Designing a nanobody against TsaE

The target is TsaE from Bacteroidales, a protein involved in making the tRNA modification threonylcarbamoyladenosine. The site spans helical residues, part of a strand and nearby loops, and it mixes aromatic and charged side chains.

Target sequence: MKTEFEYTLDEIESAASEIIKAFDGRKIVRFIGEMGAGKTTMIKSLCKLLGVDEEVTSPTFAIVNEYEGAGCRVFHFDFYRVKNQQEAIDLGLADYFYSGEYVFMEWPQLVDDFMPDDVVTLTIKEIDPTKRHATVEFA

Starting nanobody, 117 residues: QVQLQESGGGLVQPGGSLRLSCAASGSTLEIDNAGWYRQAPGKQRELVAAIFRKGPTYYADSVKGRFTISRDNAKNTVYLQMNSLKPEDTAVYYCTAKLKGRPDPYWGQGTQVTVSS

Here is the predicted structure of the unmutated complex.
Amino acid sequence: MKTEFEYTLDEIESAASEIIKAFDGRKIVRFIGEMGAGKTTMIKSLCKLLGVDEEVTSPTFAIVNEYEGAGCRVFHFDFYRVKNQQEAIDLGLADYFYSGEYVFMEWPQLVDDFMPDDVVTLTIKEIDPTKRHATVEFA
Amino acid sequence: QVQLQESGGGLVQPGGSLRLSCAASGSTLEIDNAGWYRQAPGKQRELVAAIFRKGPTYYADSVKGRFTISRDNAKNTVYLQMNSLKPEDTAVYYCTAKLKGRPDPYWGQGTQVTVSS
Repeated sequence: MKTEFEYTLDEIESAASEIIKAFDGRKIVRFIGEMGAGKTTMIKSLCKLLGVDEEVTSPTFAIVNEYEGAGCRVFHFDFYRVKNQQEAIDLGLADYFYSGEYVFMEWPQLVDDFMPDDVVTLTIKEIDPTKRHATVEFA
Repeated sequence: QVQLQESGGGLVQPGGSLRLSCAASGSTLEIDNAGWYRQAPGKQRELVAAIFRKGPTYYADSVKGRFTISRDNAKNTVYLQMNSLKPEDTAVYYCTAKLKGRPDPYWGQGTQVTVSS
């Protein structure tokens, strides 16, 4: 399944609403894109849709942040500084995948071997400073 | 309704071995990522071992070197080989797995393992 979107920053809330529908009930999401492509910005909008009231920031140093939504939780990973697969295993990644909660992963390439089949890949590309192209894919 | 079915639990003496099995019943859906949790009386459920779709494995420190998780894709079954069992391994063991094409993880009903002299 592959669904494509274009949006400007002014449209990000509307785009997030359509993107989450495209997950088709899937909760484990890889965010793919270059630095500055808008991964964290989209994650903020998705978290807002899920009822998260607190400030959502990149967990680059903490590696994972946990947020309470409306009837759910969101685990926000940033694997940018993770050195090897053993470090990811030691974080207890399996526990998060079996939690039944949302798992949003930035920079997930090191942990691709751990991904379940139902993982969603959300790819975000910058078209120009204000416009983005997003692709939602899953098996 | 799809359910995970554990088998192989029982009573064993310290130093003994057991092999737990976990299979999906009521479905042809393939087991994807899978794991074993255990819960002893009065304790929180803990992840004991996991096997990821592409082969990597995880083991809790308390069972490293004694327990081995494996899978047989032809039988759609996940195993936990438990060697050198100790009284502290006494618990209900639960299988969990994600099934291909399904978003939520599935859980078995649990199987009792009792290690007692």

Every structure and change in binding described here is a computed prediction, not a measurement. Numbering is sequential along each chain and follows no antibody scheme. Target residues are always labelled as such, and all others belong to the nanobody. Each variant is built on and compared with the parent sequence, the best design so far.

What does Pro56Arg do in CDR2?

Result: It is predicted to diminish binding. Arginine keeps the proline's contact with target Phe114 and adds a hydrogen bond to target Gln85, while Arg53 gains a salt bridge to target Asp117. These gains leave the setback unexplained.

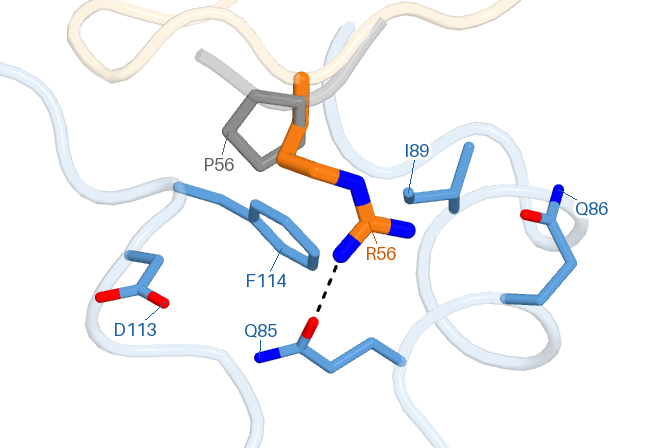
Pro56Arg near target Gln85, Asp113 and Phe114, with the old side chain gray, the new one orange and target residues blue. In every panel, a dashed line is a polar contact in that particular model; some don't hold up in repeat predictions, and the text doesn't count them.

How does Thr57Arg/Pro103Val fare?

Result: Predicted affinity is about the same, so the parent sequence stays. Either residue at 57 only grazes target Ile89. In CDR3, valine keeps the proline's contact with target Arg26 but loses target Gly25.

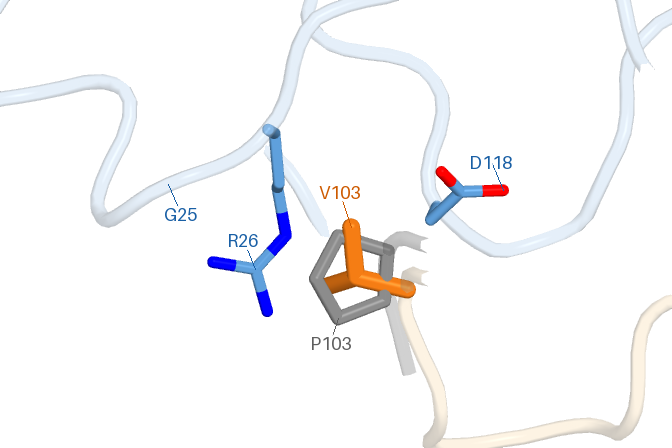
Pro103Val beside target Gly25, Arg26 and Asp118.

What follows from Asp32Pro/Pro103Ala?

Result: The modelled interaction gets weaker. In CDR1, Asp32 lies against target Pro116 and Asp117 and hydrogen-bonds to the latter's backbone, whereas proline merely touches target Asp117. Ala103 scarcely reaches target Gly25 and Arg26, where Pro103 rests. Either loss could be responsible.

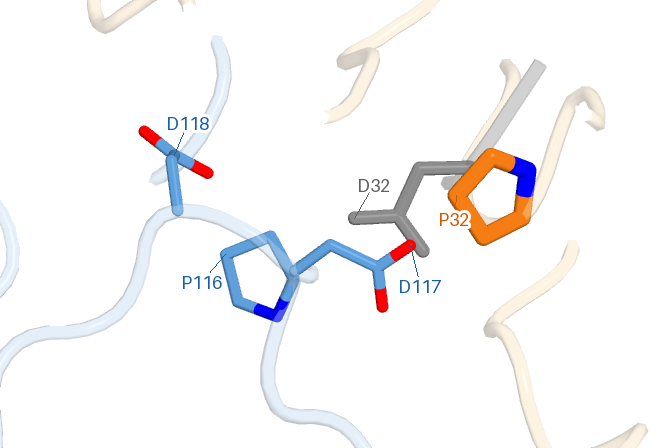
Asp32Pro beside target Pro116, Asp117 and Asp118.

What is the effect of Gly101Ser in CDR3?

Result: It comes out level in the prediction and is not kept. Glycine only brushes target Arg26 and Asp117, and serine adds a backbone hydrogen bond to the latter without evident benefit.

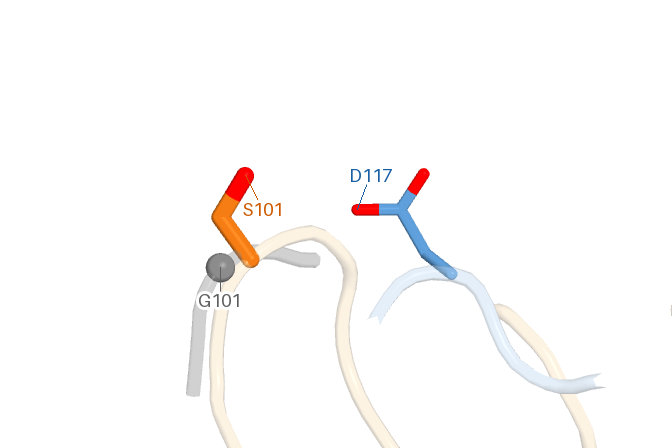
Gly101Ser beside target Asp117.

How does Ala34Leu/Lys54Tyr compare with the parent sequence?

Result: It falls far behind in the prediction. In the parent sequence, the Ala34 backbone hydrogen-bonds to target Tyr98, and Lys54 touches target Asp113. The variant cannot be placed reliably on the target, so its contacts are unknown. Leucine may crowd its neighbours, but neither mutation is tested alone.

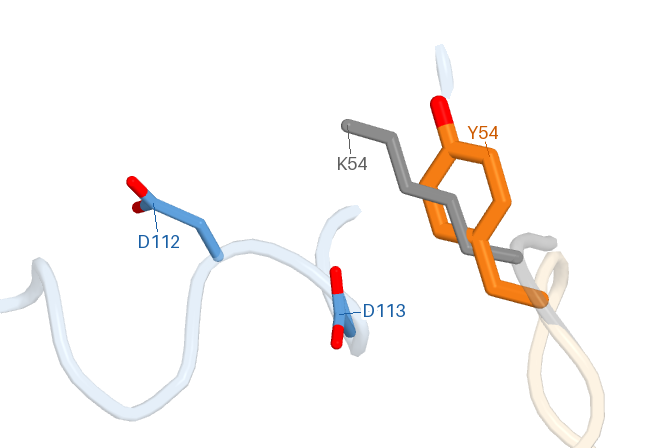
Lys54Tyr with target Asp112 and Asp113.

What happens with Tyr58Thr/Thr96Ser?

Result: Predicted affinity is much lower. Both side chains shrink, leaving position 58 almost out of reach of target Ile89 and position 96 barely meeting target Tyr98. Lys98 also loses that tyrosine, so looser packing around its ring is a plausible cause.

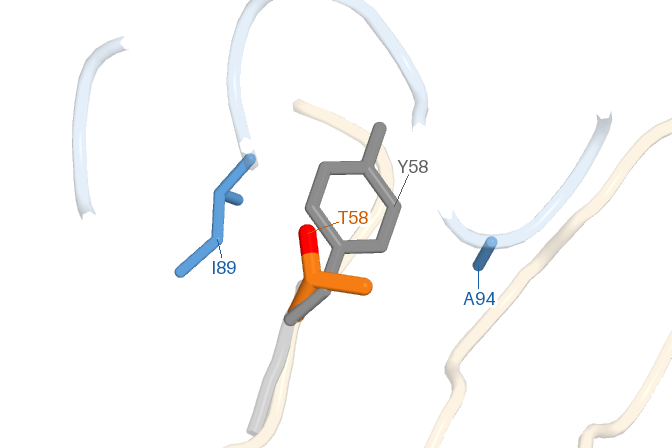
Tyr58Thr near target Ile89 and Ala94.

Where does Arg53Gly/Lys98Leu lead?

Result: It is predicted to boost binding and becomes the parent sequence. Leu98 keeps the lysine's contacts with target Tyr98 and Pro116, giving up target Ile28 and a salt bridge to target Asp118. Gly53 loses the arginine's hydrogen bond to the backbone of target Met115. Elsewhere, Asp104 gains a salt bridge to target Lys27, Gly101 a backbone hydrogen bond to target Asp118, and Lys54 a hydrogen bond to the backbone of target Asp112. Leucine may suit the two nonpolar rings, and glycine may let its loop settle, but their contributions cannot be separated.

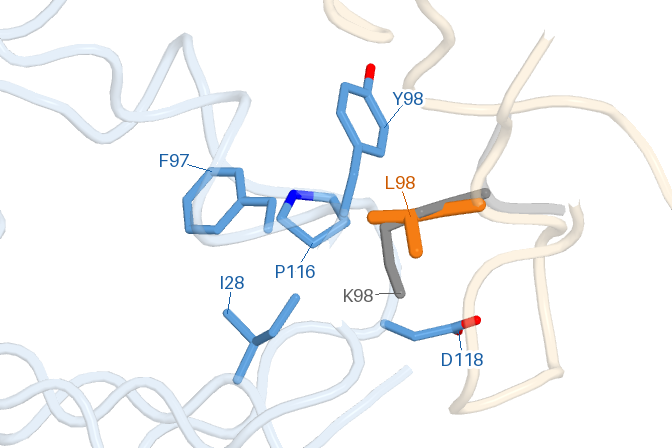
Lys98Leu among target Ile28, Tyr98, Pro116 and Asp118.

What does Asn33Ser/Gly101Trp do?

Result: The pair is expected to hurt binding greatly. Asn33 nestles against target Tyr98 and Pro116 and hydrogen-bonds to the backbone of target Phe114, while serine here only skims target Tyr98. Trp101 trades the backbone bond to target Asp118 for contact with target Ala139, which suggests that its bulk displaces the loop.

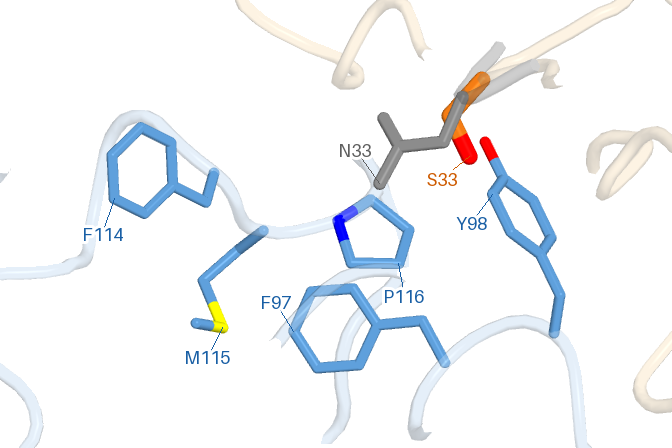
Asn33Ser near target Tyr98, Phe114 and Pro116.

How does Tyr58Asp fare in CDR2?

Result: It comes out ahead in the prediction and is carried forward. Aspartate touches target Ile89, as tyrosine does. Tyr37 and Leu47 lose packing against target Asp95, and Lys54 loses its bond to target Asp112, so the contacts do not account for the gain.

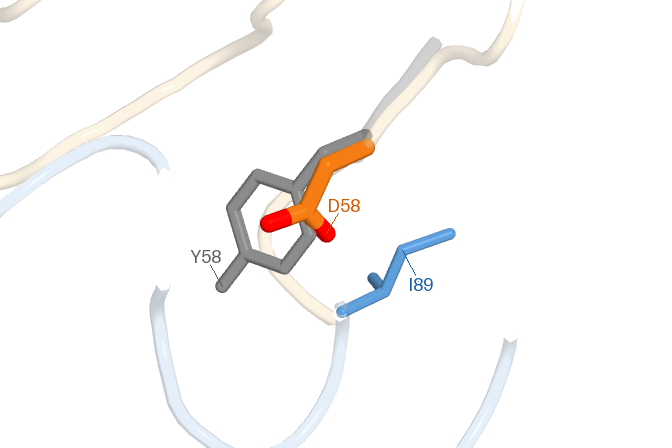
Tyr58Asp beside target Ile89.

What follows from Pro56Arg/Gly101Ser?

Result: Predicted affinity is lower. Pro56 rests on target Asp113 and Phe114. Arginine keeps the aromatic contact, forms a salt bridge with the aspartate and hydrogen-bonds to target Gln85, while Ser101 preserves the backbone bond to target Asp118. Nothing here clearly explains the decline.

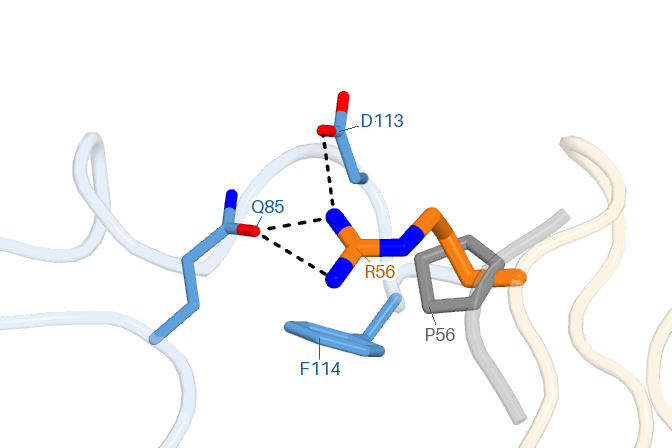
Pro56Arg with target Gln85, Asp113 and Phe114.

What does Asn33Ser do on its own?

Result: The modelled interaction is essentially unchanged, and the parent sequence stays. Serine replaces the asparagine's packing and its bond to target Phe114 with a hydrogen bond to target Tyr98, apparently an even trade. This points toward Trp101 in the earlier pair, although the parent sequence has since changed.

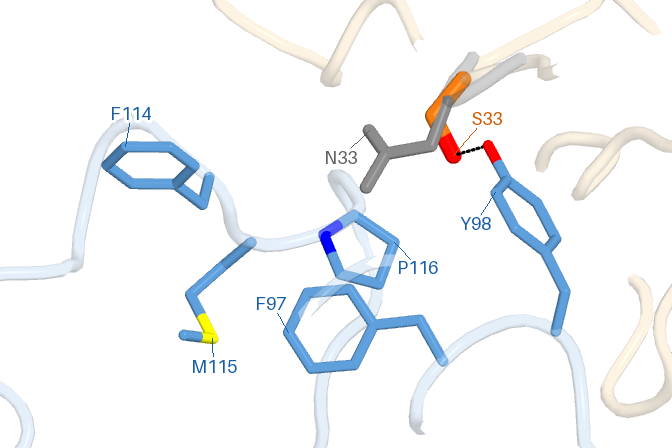
Asn33Ser beside target Phe97, Tyr98 and Phe114.

What happens with Asn33Ser/Gly101Ser?

Result: The prediction is roughly a tie, and neither mutation is kept. Ser33 again bonds to target Tyr98, and Ser101 retains the glycine's bond to target Asp118. Because that bond uses the backbone, either small residue can probably supply it.

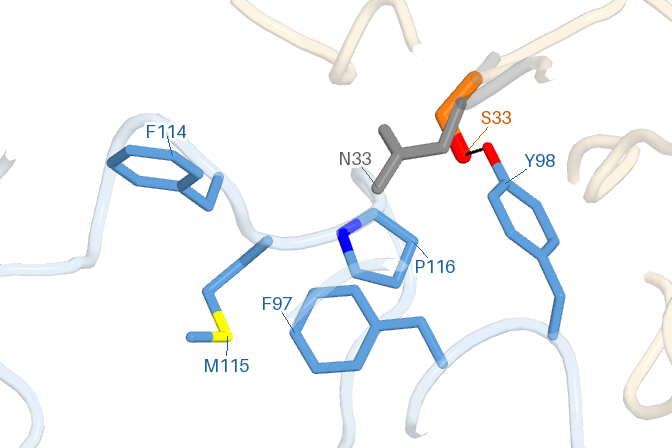
Asn33Ser with target Tyr98, Met115 and Pro116.

How does Pro56Arg alone fare in the current parent sequence?

Result: It comes out behind in the prediction. Arginine stays against target Phe114 and again bonds to target Gln85, but loses the proline's contact with target Asp113. The new bond may not repay the cost of ordering a long, flexible side chain.

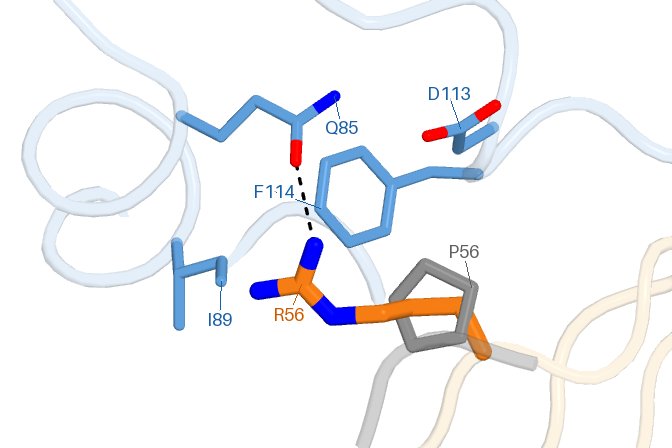
Pro56Arg among target Gln85, Ile89, Asp113 and Phe114.

What is the effect of Ala50Trp/Pro105Gln?

Result: It is predicted to diminish binding sharply. In the parent sequence, Ala50 just reaches target Ala94, and Pro105 lies against target Tyr98 and Gly100. No trustworthy arrangement emerges for the variant, so crowding by tryptophan and lost proline packing are only possibilities.

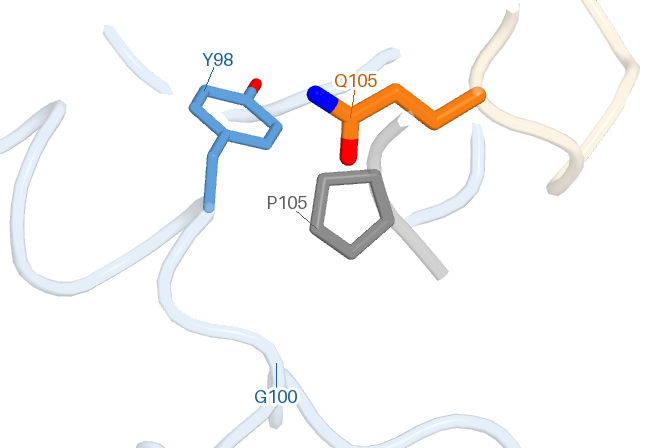
Pro105Gln with target Tyr98 and Gly100.

Where does Asp32Phe/Thr96Val lead?

Result: The modelled interaction weakens. Phe32 touches target Pro116 and Asp117 and removes a pairing of like charges, but forfeits the hydrogen bond to the backbone of target Asp117. Lys100 also loses that residue. Val96 still meets target Tyr98, so the lost bond is a reasonable suspect, though it is not isolated.

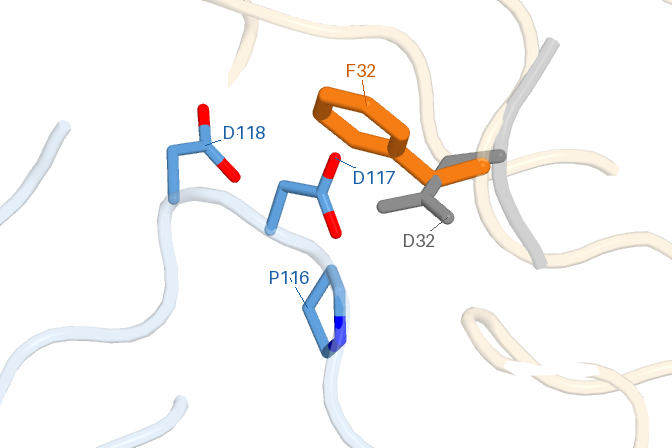
Asp32Phe beside target Pro116, Asp117 and Asp118.

What does Asn33Ser/Pro56Arg do?

Result: The pair is expected to help binding and is carried forward. Ser33 bonds to target Tyr98 in place of target Phe114 and keeps contact with target Pro116. Arg56 retains the proline's contacts with target Asp113 and Phe114 and adds a salt bridge to the aspartate, with no bond to target Gln85. Phe52 now touches target Met115, Gly53 bonds to that residue backbone to backbone, and Asp32 gains a bond to the backbone of target Asp118. Separately, the serine is predicted to be neutral and the arginine harmful, so they appear to cooperate, perhaps because the smaller residue at 33 lets CDR2 sit closer.

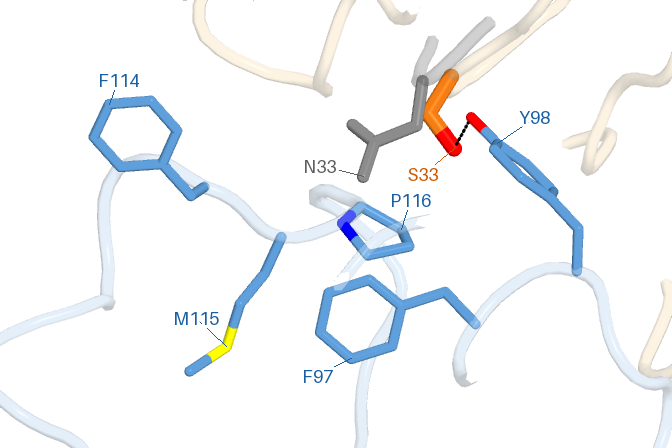
Asn33Ser among target Tyr98, Phe114, Met115 and Pro116.

The best design overall carries Asn33Ser/Arg53Gly/Pro56Arg/Tyr58Asp/Lys98Leu. It comes out far ahead of the starting nanobody in the prediction, and its interface is modelled with confidence.

Final sequence: QVQLQESGGGLVQPGGSLRLSCAASGSTLEIDSAGWYRQAPGKQRELVAAIFGKGRTDYADSVKGRFTISRDNAKNTVYLQMNSLKPEDTAVYYCTALLKGRPDPYWGQGTQVTVSS

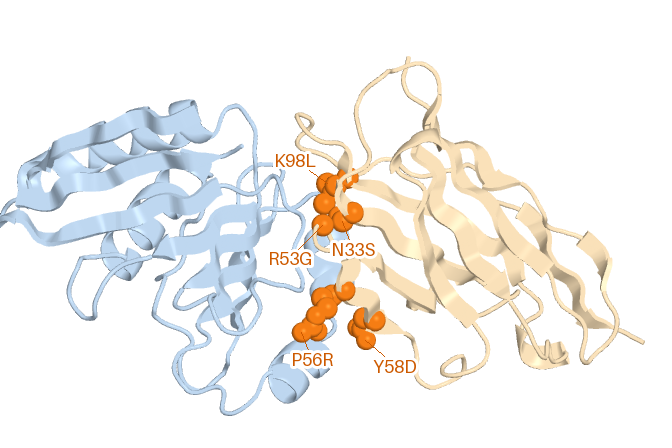
The final complex, with the target pale blue, the nanobody pale orange and side chains that differ from the start as orange spheres.

What does this target want from a binder? The predictions favor close packing around target Tyr98 by Tyr37, Thr96, Leu98 and Pro105, with hydrogen bonds from Ser33 and the Ala34 backbone. Beside this, aromatic Phe52 covers target Ala94, Phe97, Phe114 and Met115.

Along the target loop from Asp113 to Asp118, they favor a hydrogen-bonding side chain at 32, glycine at 53 (tested only with Leu98), a small residue at 101, and arginine at 56 together with Ser33. Lys54, Arg56 and Asp104 meet opposite charges on target Asp117, Asp113 and Lys27, respectively. Aspartate is preferred to tyrosine at 58, for unclear reasons.

The predictions disfavor Arg56 while Asn33 remains. On the less certain evidence of paired mutations, they also argue against bulky residues at 34, 50 and 101, nonpolar replacements for Asp32, and changes that thin the packing around target Tyr98.